Nanobody edits against a bacterial helix-turn-helix domain protein

The starting design is a nanobody that meets its target, a bacterial helix-turn-helix domain protein, with all three CDR loops. Every structure and binding effect here comes from prediction rather than measurement.

Target sequence: MTTHRKRTNTDVRAEKDALYADLERGALTLGQATRRMRKIIGVSQAEYATQILKIYPRVLMAIENDRGNPTLETLEKVAKPFGLKVAFVREKPETREGEQ

Starting nanobody: QVQLQESGGGLVQAGGSLRLSCAKSGRTLNILAMGWFRQAPGKEREFVAAIDLDDGSANYADSVKGRFTILRDKGMNTAYLQMNSLEPEDTAVYYCAAGAILFTNAGQVFFWGQGTQVTVSS

Co-folded model of the target and the binder:
């Protein structure tokens, strides 16, 4: 029988590494990535928006739900604390193997 | 709220050493990096050093490489800045900083300490 361990810095590092891996392969929307960042830190939407990002909570909520029209400045506020920047990526064409 | 408590500043002669420490307390957040910036009178706050609290990797400003060493104590959520071979140009208020990832600029910092004065006399 294994004991349940408290979350550690190593557990948080694993979550961070998984986030970056998912971003690298294009698996996350902006909203999904933003929510993952907040969950890694362990804060509510209100706390993250007001205390860390310095944006309105409704703006953060909209971003996390893939809604709204956030400014570039707002998206950069979300990105910078995790060492990310806002840029274009090329959409991958649908593969022949995955066509059904 | 997270609070950063700094200590270890003071007056030292050129060529001497000081050790700064910074401990995070208050609300438990998943902070993975700690470090220091410094600000001399009339100048902008500049990066000094930062360390990843999990794996111990560190970044240093070029001006302090080889003289300053940043260390962490995983069990205590504390970082230390060992400052050797101090010069009068190192005189500044040193601010502890904390962020989600290893940082090199102020935009990556979530929380700041209140600062501790380091004065290096010739």
């Amino acid at each position: 029988m294994t004991t349940h361990r408290k979350r550690t810095n190593t557990d948080v590092r694993a979550e961070k590494d998984a986030l970056y891996a998912d971003l690298e392969r294009g698996a996350l929307t902006l909203g999904q990535a933003t929510r993952r960042m907040r969950k890694i830190i362990g804060v509510s939407q209100a706390e993250y928006a007001t205390q860390i990002l310095k944006i309105y909570p409704r703006v953060l909520m909209a971003i996390e739900n893939d809604r709204g029209n956030p400014t570039l400045e707002t998206l950069e506020k979300v990105a910078k604390p995790f060492g990310l920047k806002v840029a274009f990526v090329r959409e991958k064409p649908e593969t022949r193997e995955g066509e059904q | 709220q997270v609070q950063l408590q700094e200590s270890g500043g003071g007056l030292v002669q050129a060529g001497g050493s000081l050790r700064l420490s910074c401990a995070k307390s208050g609300r438990t957040l998943n902070i993975l990096a700690m470090g220091w910036f410094r600000q001399a009178p009339g100048k902008e706050r500049e990066f000094v050093a930062a360390i990843d609290l999990d794996d111990g990797s560190a970044n240093y400003a070029d001006s302090v490489k080889g003289r300053f060493t940043i260390l962490r104590d995983k069990g205590m959520n504390t970082a230390y800045l060992q400052m050797n071979s101090l010069e009068p140009e190192d005189t500044a208020v040193y601010y502890c900083a904390a962020g989600a990832i290893l940082f090199t600029n102020a935009g990556q910092v979530f929380f700041w300490g209140q600062g501790t004065q380091v004065t290096v006399s010739s």

Numbering runs sequentially along each chain, without an antibody scheme. In CDR1, Arg27 forms a salt bridge with target Glu47, Asn30 hydrogen-bonds to the backbone of target Ile40 and Ile41, and Leu32 lies against a target helix at Asn9, Val12 and Lys16. In CDR2, Asp54 pairs with target Arg13. In CDR3, Ala100, Ile101, Phe110 and Phe111 cover a greasy patch formed by target Ile41, Ile52, Pro81 and Phe82.

Each trial edits the nanobody and is compared with the baseline, the best design up to that point.

1. Problem: What's the binding verdict on Phe110 to Arg? Solution: Strongly unfavorable, with much weaker predicted binding. Phe110 in CDR3 rests on target Ile41, Ile52 and Pro81, whereas the Arg variant has no reliable placement. These nonpolar neighbors probably cannot repay the cost of stripping water from a charge.

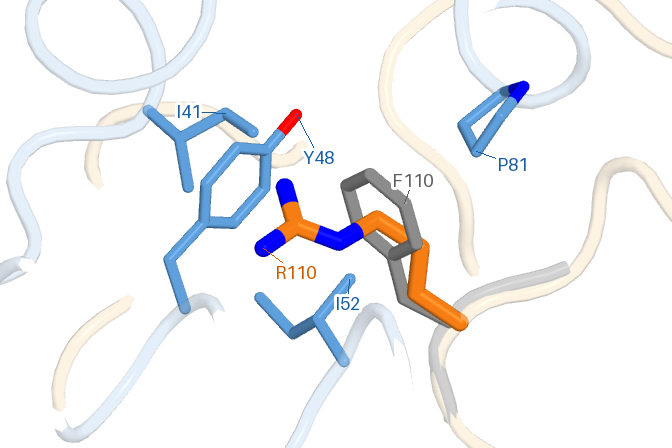
Phe110 to Arg, overlaid on the earlier pose near target Ile41, Ile52 and Pro81, with the old side chain gray, the new one orange and target residues blue. Throughout, dashed lines are the polar contacts of just the one model drawn; only those that persist from model to model count as bonds in the text.

2. Problem: How does predicted affinity change with Ile101 to Tyr? Solution: It falls. Ile101 in CDR3 sits against target Lys16 and Phe82. With Tyr the binding arrangement is uncertain, so crowding by the rigid ring is only a guess.

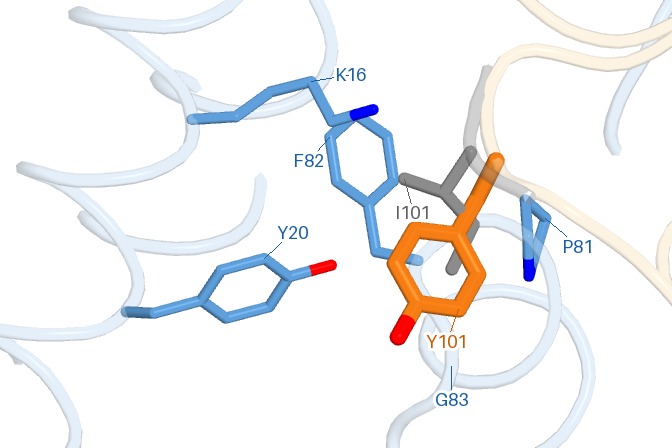
Ile101 to Tyr beside target Lys16, Tyr20 and Phe82.

3. Problem: What does Phe110 to Leu do to recognition of the target? Solution: Predicted recognition improves, and Leu110 enters the baseline. It keeps the contacts with target Ile41, Ile52 and Pro81, while binder Ala100 gains a backbone hydrogen bond to target Lys16. A smaller hydrophobic side chain may let CDR3 settle more closely.

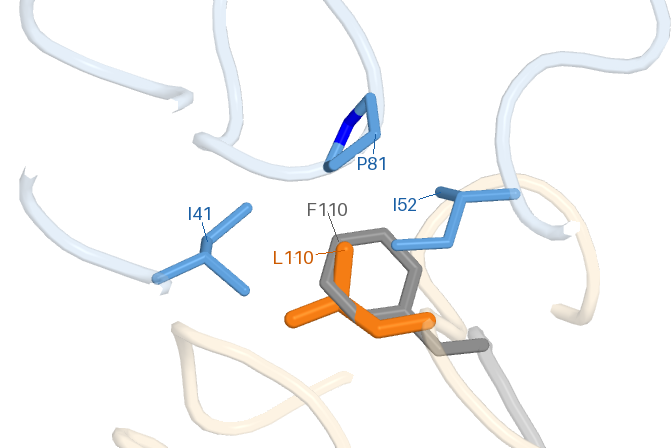
Phe110 to Leu among target Ile41, Ile52 and Pro81.

4. Problem: Any binding benefit from Asn105 to Ser with Gly107 to Asp? Solution: Yes, a predicted benefit, and both CDR3 edits are kept. Position 105 has no lasting target contact either way. Gly107 only grazes target Lys80 and Pro81, but Asp107 packs against that lysine and forms a salt bridge with it. Binder Leu53 also gains a backbone hydrogen bond to target Asn9. The charge pair is a plausible cause, though neither edit is tested alone.

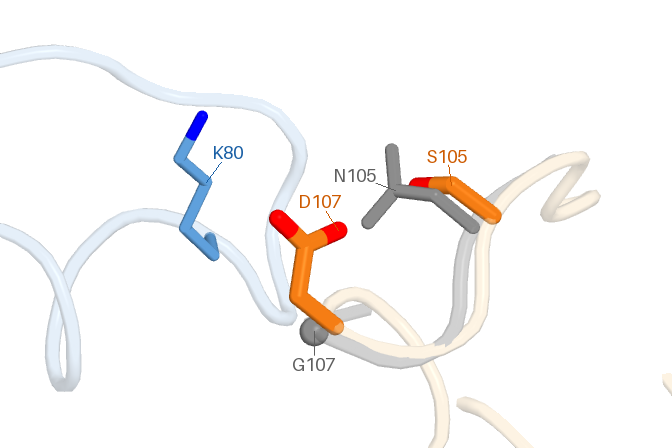
Gly107 to Asp and Asn105 to Ser, with target Lys80.

5. Problem: Is the Leu53 to Gly variant worse at binding than the baseline? Solution: No, it is predicted to be about equivalent, and Leu53 stays. This CDR2 position loses its backbone hydrogen bond to target Asn9, and nearby contacts with target Thr10 and Arg13 disappear too. Those links appear dispensable.

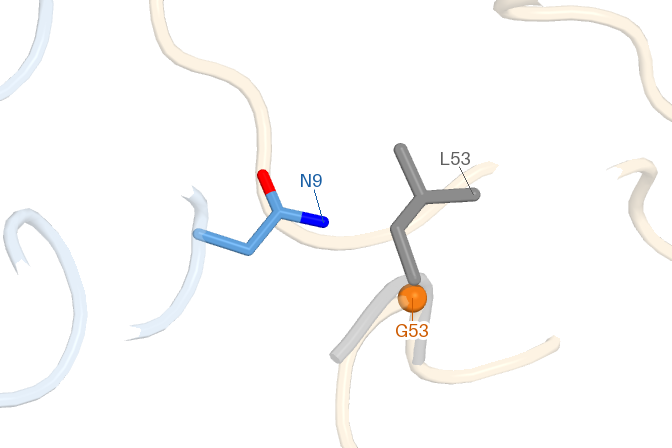
Leu53 to Gly near target Asn9.

6. Problem: Does Asn30 to Tyr with Asp107 to Met compromise binding? Solution: Yes, severely in the prediction. Tyr30 still touches target Ile41 but gives up Asn30's hydrogen bonds and its contact with target Val12. Met107 lies against target Lys77 and Lys80 but cannot form a salt bridge. Added packing seems a poor exchange for these polar links, although the blame cannot be divided.

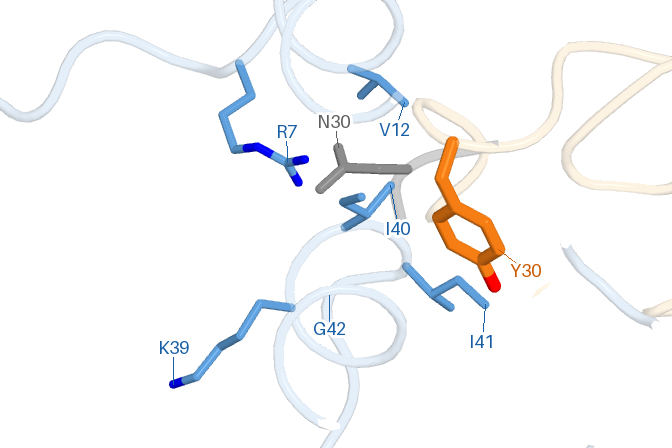
Asn30 to Tyr near target Val12, Ile40 and Ile41.

7. Problem: What's the verdict on Ile101 to Ala? Solution: Unfavorable, with weaker predicted binding. Ile101 leans on target Phe82, while Ala merely brushes target Lys16 and Pro81. A methyl group is probably too short to fill the space.

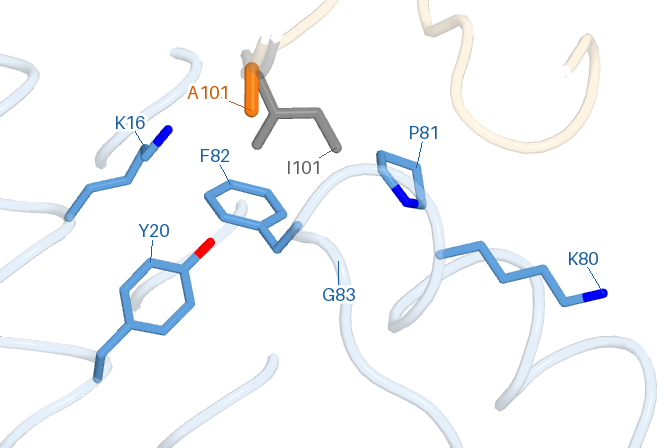
Ile101 to Ala near target Lys16, Pro81 and Phe82.

8. Problem: Describe the change in predicted affinity from Asp107 to Gly with Leu110 to Phe. Solution: It falls sharply. Both edits restore starting residues. Gly107 forfeits the salt bridge with target Lys80, and Phe110 touches the same target residues as Leu. Binder Leu32 also loses contact with target Lys16. The result agrees with trials 3 and 4, without separating the two positions.

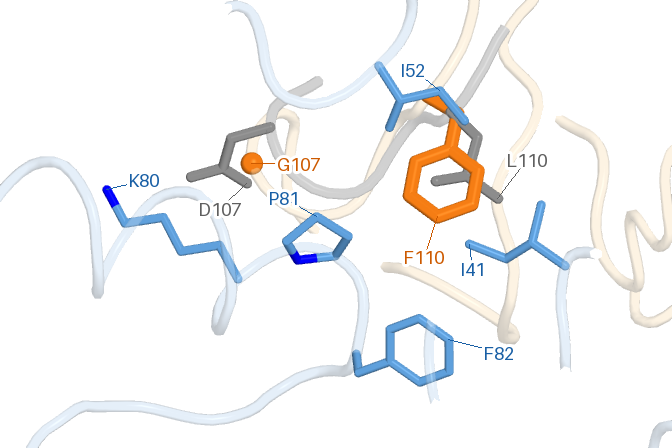
Leu110 to Phe and Asp107 to Gly, with target Ile41, Ile52, Lys80 and Pro81.

9. Problem: How does Ala100 to Val affect recognition? Solution: Predicted recognition improves, so Val100 joins the baseline. Both residues pack against target Phe82 and make a backbone hydrogen bond to target Lys16, while CDR2 actually sheds contacts with target Asn9 and Thr10. The contacts do not explain the gain, though two extra methyl groups may fill the hydrophobic patch better.

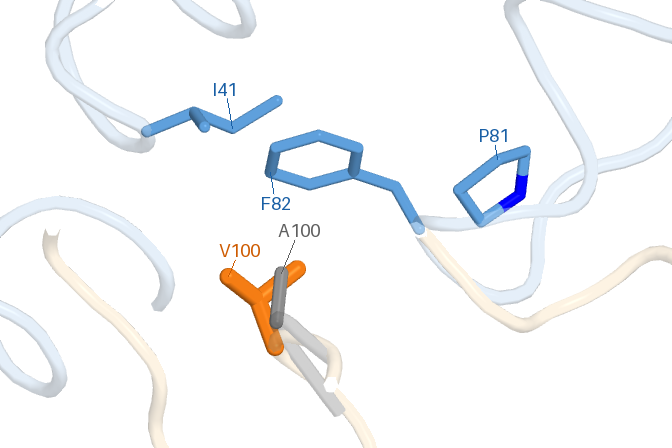
Ala100 to Val beside target Ile41, Pro81 and Phe82.

10. Problem: Any binding benefit from Leu32 to Phe with Asp54 to Thr? Solution: None, as the pair is a large predicted liability. Leu32 touches target Asn9, Val12, Arg13 and Lys16, but Phe keeps only Val12 and Lys16 of these. Neutral Thr54 loses the salt bridge to target Arg13, and the one binder Asp52 has formed there goes too. Poorer fit and lost charge pairing could both contribute.

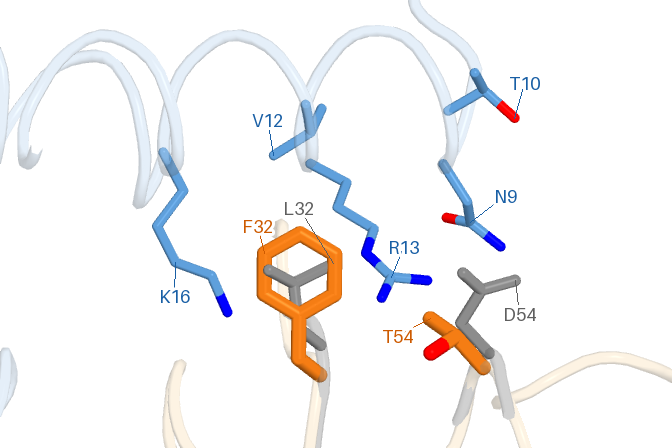
Leu32 to Phe and Asp54 to Thr, with target Asn9, Val12, Arg13 and Lys16.

11. Problem: Is the variant with Leu29 to Val and Ile101 to Met a worse binder? Solution: No, it is predicted to be roughly equivalent, and the baseline stands. Position 29 in CDR1 skims target Ile41, Gly42 and Val43 either way. Met101 keeps Ile's contacts with target Pro81 and Phe82 and also reaches Gly83. A flexible hydrophobic chain appears to be an adequate substitute.

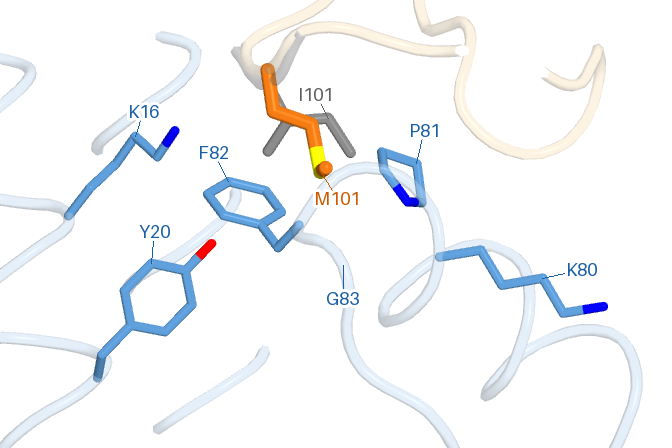
Ile101 to Met near target Pro81, Phe82 and Gly83.

12. Problem: Does Leu32 to Tyr with Leu110 to Arg compromise binding? Solution: Yes, predicted binding is far weaker. Leu32 fits along the target's Val12 helix and Leu110 against target Ile41 and Pro81, but the variant has no dependable pose. Arg110 is already damaging alone in trial 1, so little can be concluded about Tyr32.

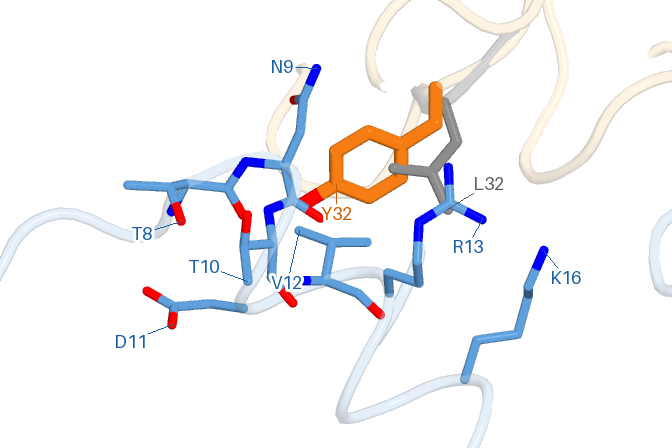
Leu32 to Tyr, overlaid on the earlier pose near target Asn9, Val12, Arg13 and Lys16.

13. Problem: What's the binding verdict on Asp52 to Glu? Solution: Indifferent, with no real predicted change, and Asp52 remains. Either acid forms a salt bridge from CDR2 to target Arg13. The long, flexible arginine can presumably accommodate the extra carbon.

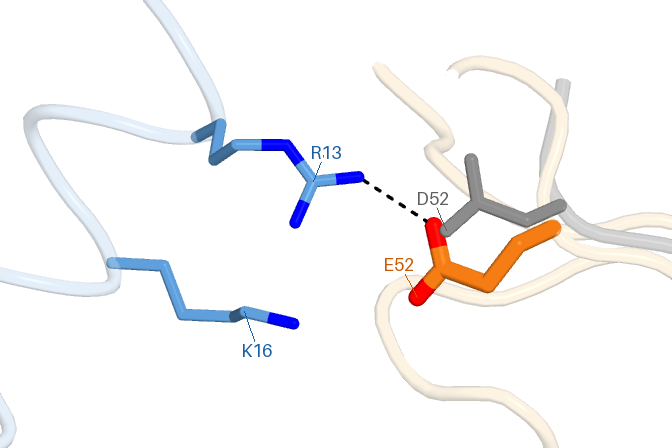
Asp52 to Glu near target Arg13 and Lys16.

14. Problem: How does predicted affinity respond to Asp52 to Gly with Val100 to Glu? Solution: It drops steeply. No trustworthy pose emerges, so the explanation rests on the old contacts. Gly removes an acid paired with target Arg13, and Glu puts a charge where Val meets target Phe82. Either could be costly.

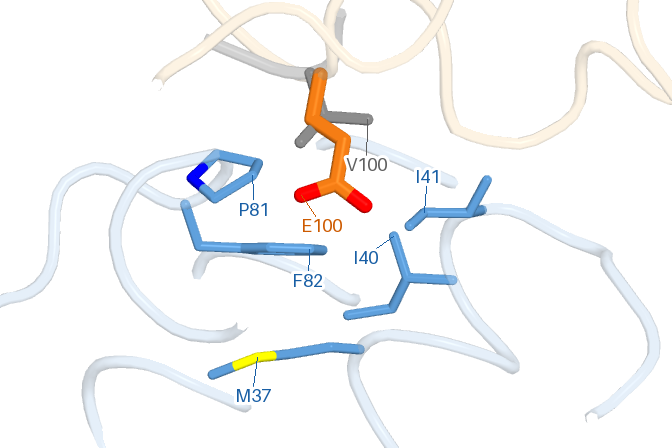
Val100 to Glu, overlaid on the earlier pose near target Ile41, Pro81 and Phe82.

15. Problem: What do Leu29 to Tyr and Ile101 to Asn do to recognition? Solution: Predicted recognition improves, and both are carried forward. Tyr29, like Leu, only grazes target Ile41, Gly42 and Val43. Asn101 gives up Ile's contact with target Pro81 but still packs against target Phe82, and it adds hydrogen bonds to that residue's backbone and to target Lys16 and Tyr20. A compact amide seems suited to this polar rim of the patch, but the credit may be shared with Tyr29.

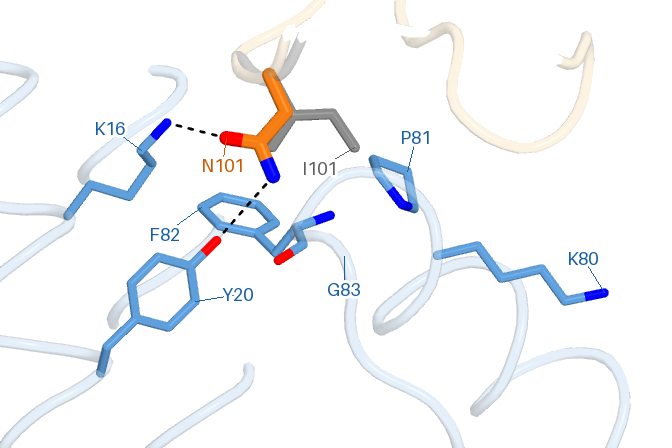
Ile101 to Asn with target Lys16, Tyr20 and Phe82.

16. Problem: Any binding benefit from Ile31 to Val with Asp52 to Lys? Solution: None, and the predicted penalty is large. Ile31 in CDR1 has only glancing contact with target Asn9, whereas Asp52 pairs with target Arg13. The variant cannot be placed with confidence. Repulsion between Lys52 and that arginine is the likelier cause, though it is not isolated.

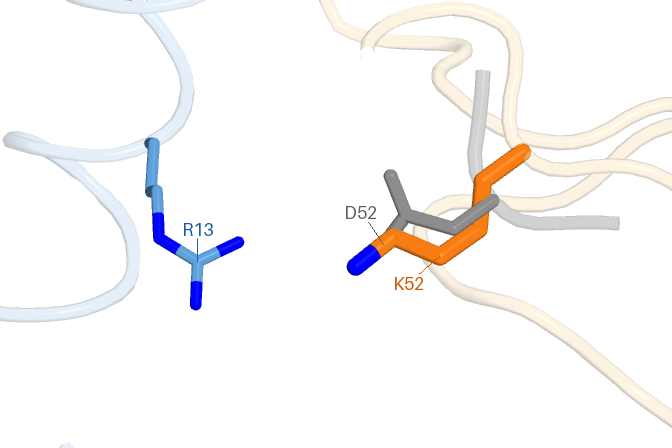
Asp52 to Lys near target Arg13.

17. Problem: Is the variant with Tyr29 to Leu and Asp52 to Glu worse at binding? Solution: Yes, it is predicted to be worse, so the baseline holds. Glu52 retains the salt bridge with target Arg13, and position 29 stays in light contact with target Ile41 and Val43. Since Glu52 is neutral in effect in trial 13, Tyr29 may matter, but the contacts do not show why.

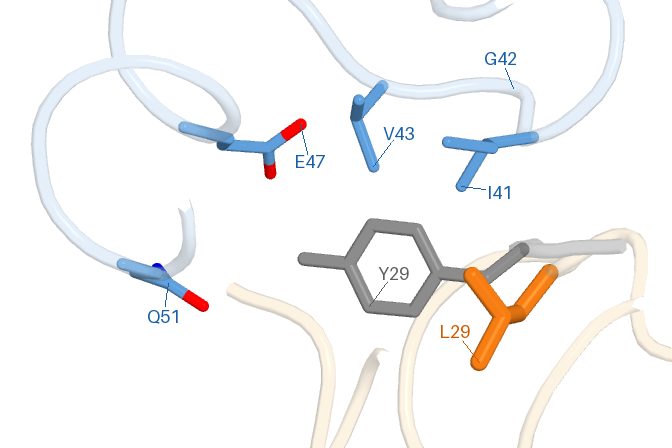
Tyr29 to Leu near target Ile41, Gly42 and Val43.

The best design overall is that of trial 15, carrying Tyr29, Val100, Asn101, Ser105, Asp107 and Leu110. Its interface is confidently modelled, and it is predicted to bind far better than the start.

Final nanobody: QVQLQESGGGLVQAGGSLRLSCAKSGRTYNILAMGWFRQAPGKEREFVAAIDLDDGSANYADSVKGRFTILRDKGMNTAYLQMNSLEPEDTAVYYCAAGVNLFTSADQVLFWGQGTQVTVSS

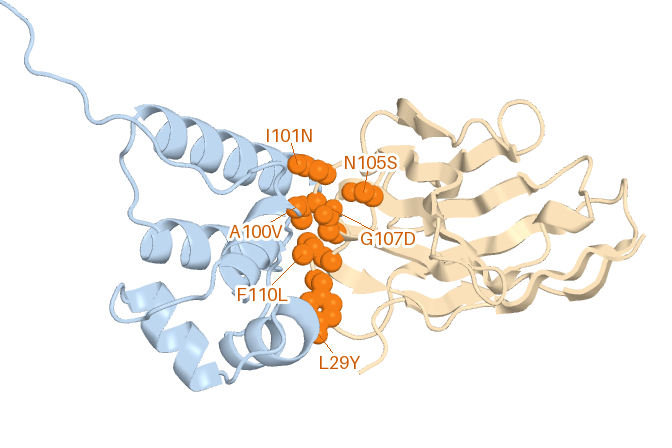
The whole final complex, with the target pale blue, the binder pale orange and side chains that differ from the start as orange spheres.

What does this target want from a binder? The predictions favor a hydrophobic CDR3 surface, with Val100 on target Phe82, Leu110 on target Ile41, Ile52 and Pro81, and Phe111 alongside. At the rim, position 101 appears to need a medium-sized side chain that reaches target Phe82. Asn adds hydrogen bonds there and does best when accompanied by Tyr29.

Around that patch, the predictions favor acids at binder positions 52 and 54 facing target Arg13, and at 107 facing target Lys80. In CDR1 they favor keeping Asn30 on the backbone of target Ile40 and Ile41, and Leu32 along the neighboring target helix.

The clearest things to avoid are Arg at 110 and Ala or Tyr at 101. On the weaker evidence of paired edits, the predictions also disfavor Glu at 100, aromatic rings at 30 or 32, and removing or reversing the charge of those acids.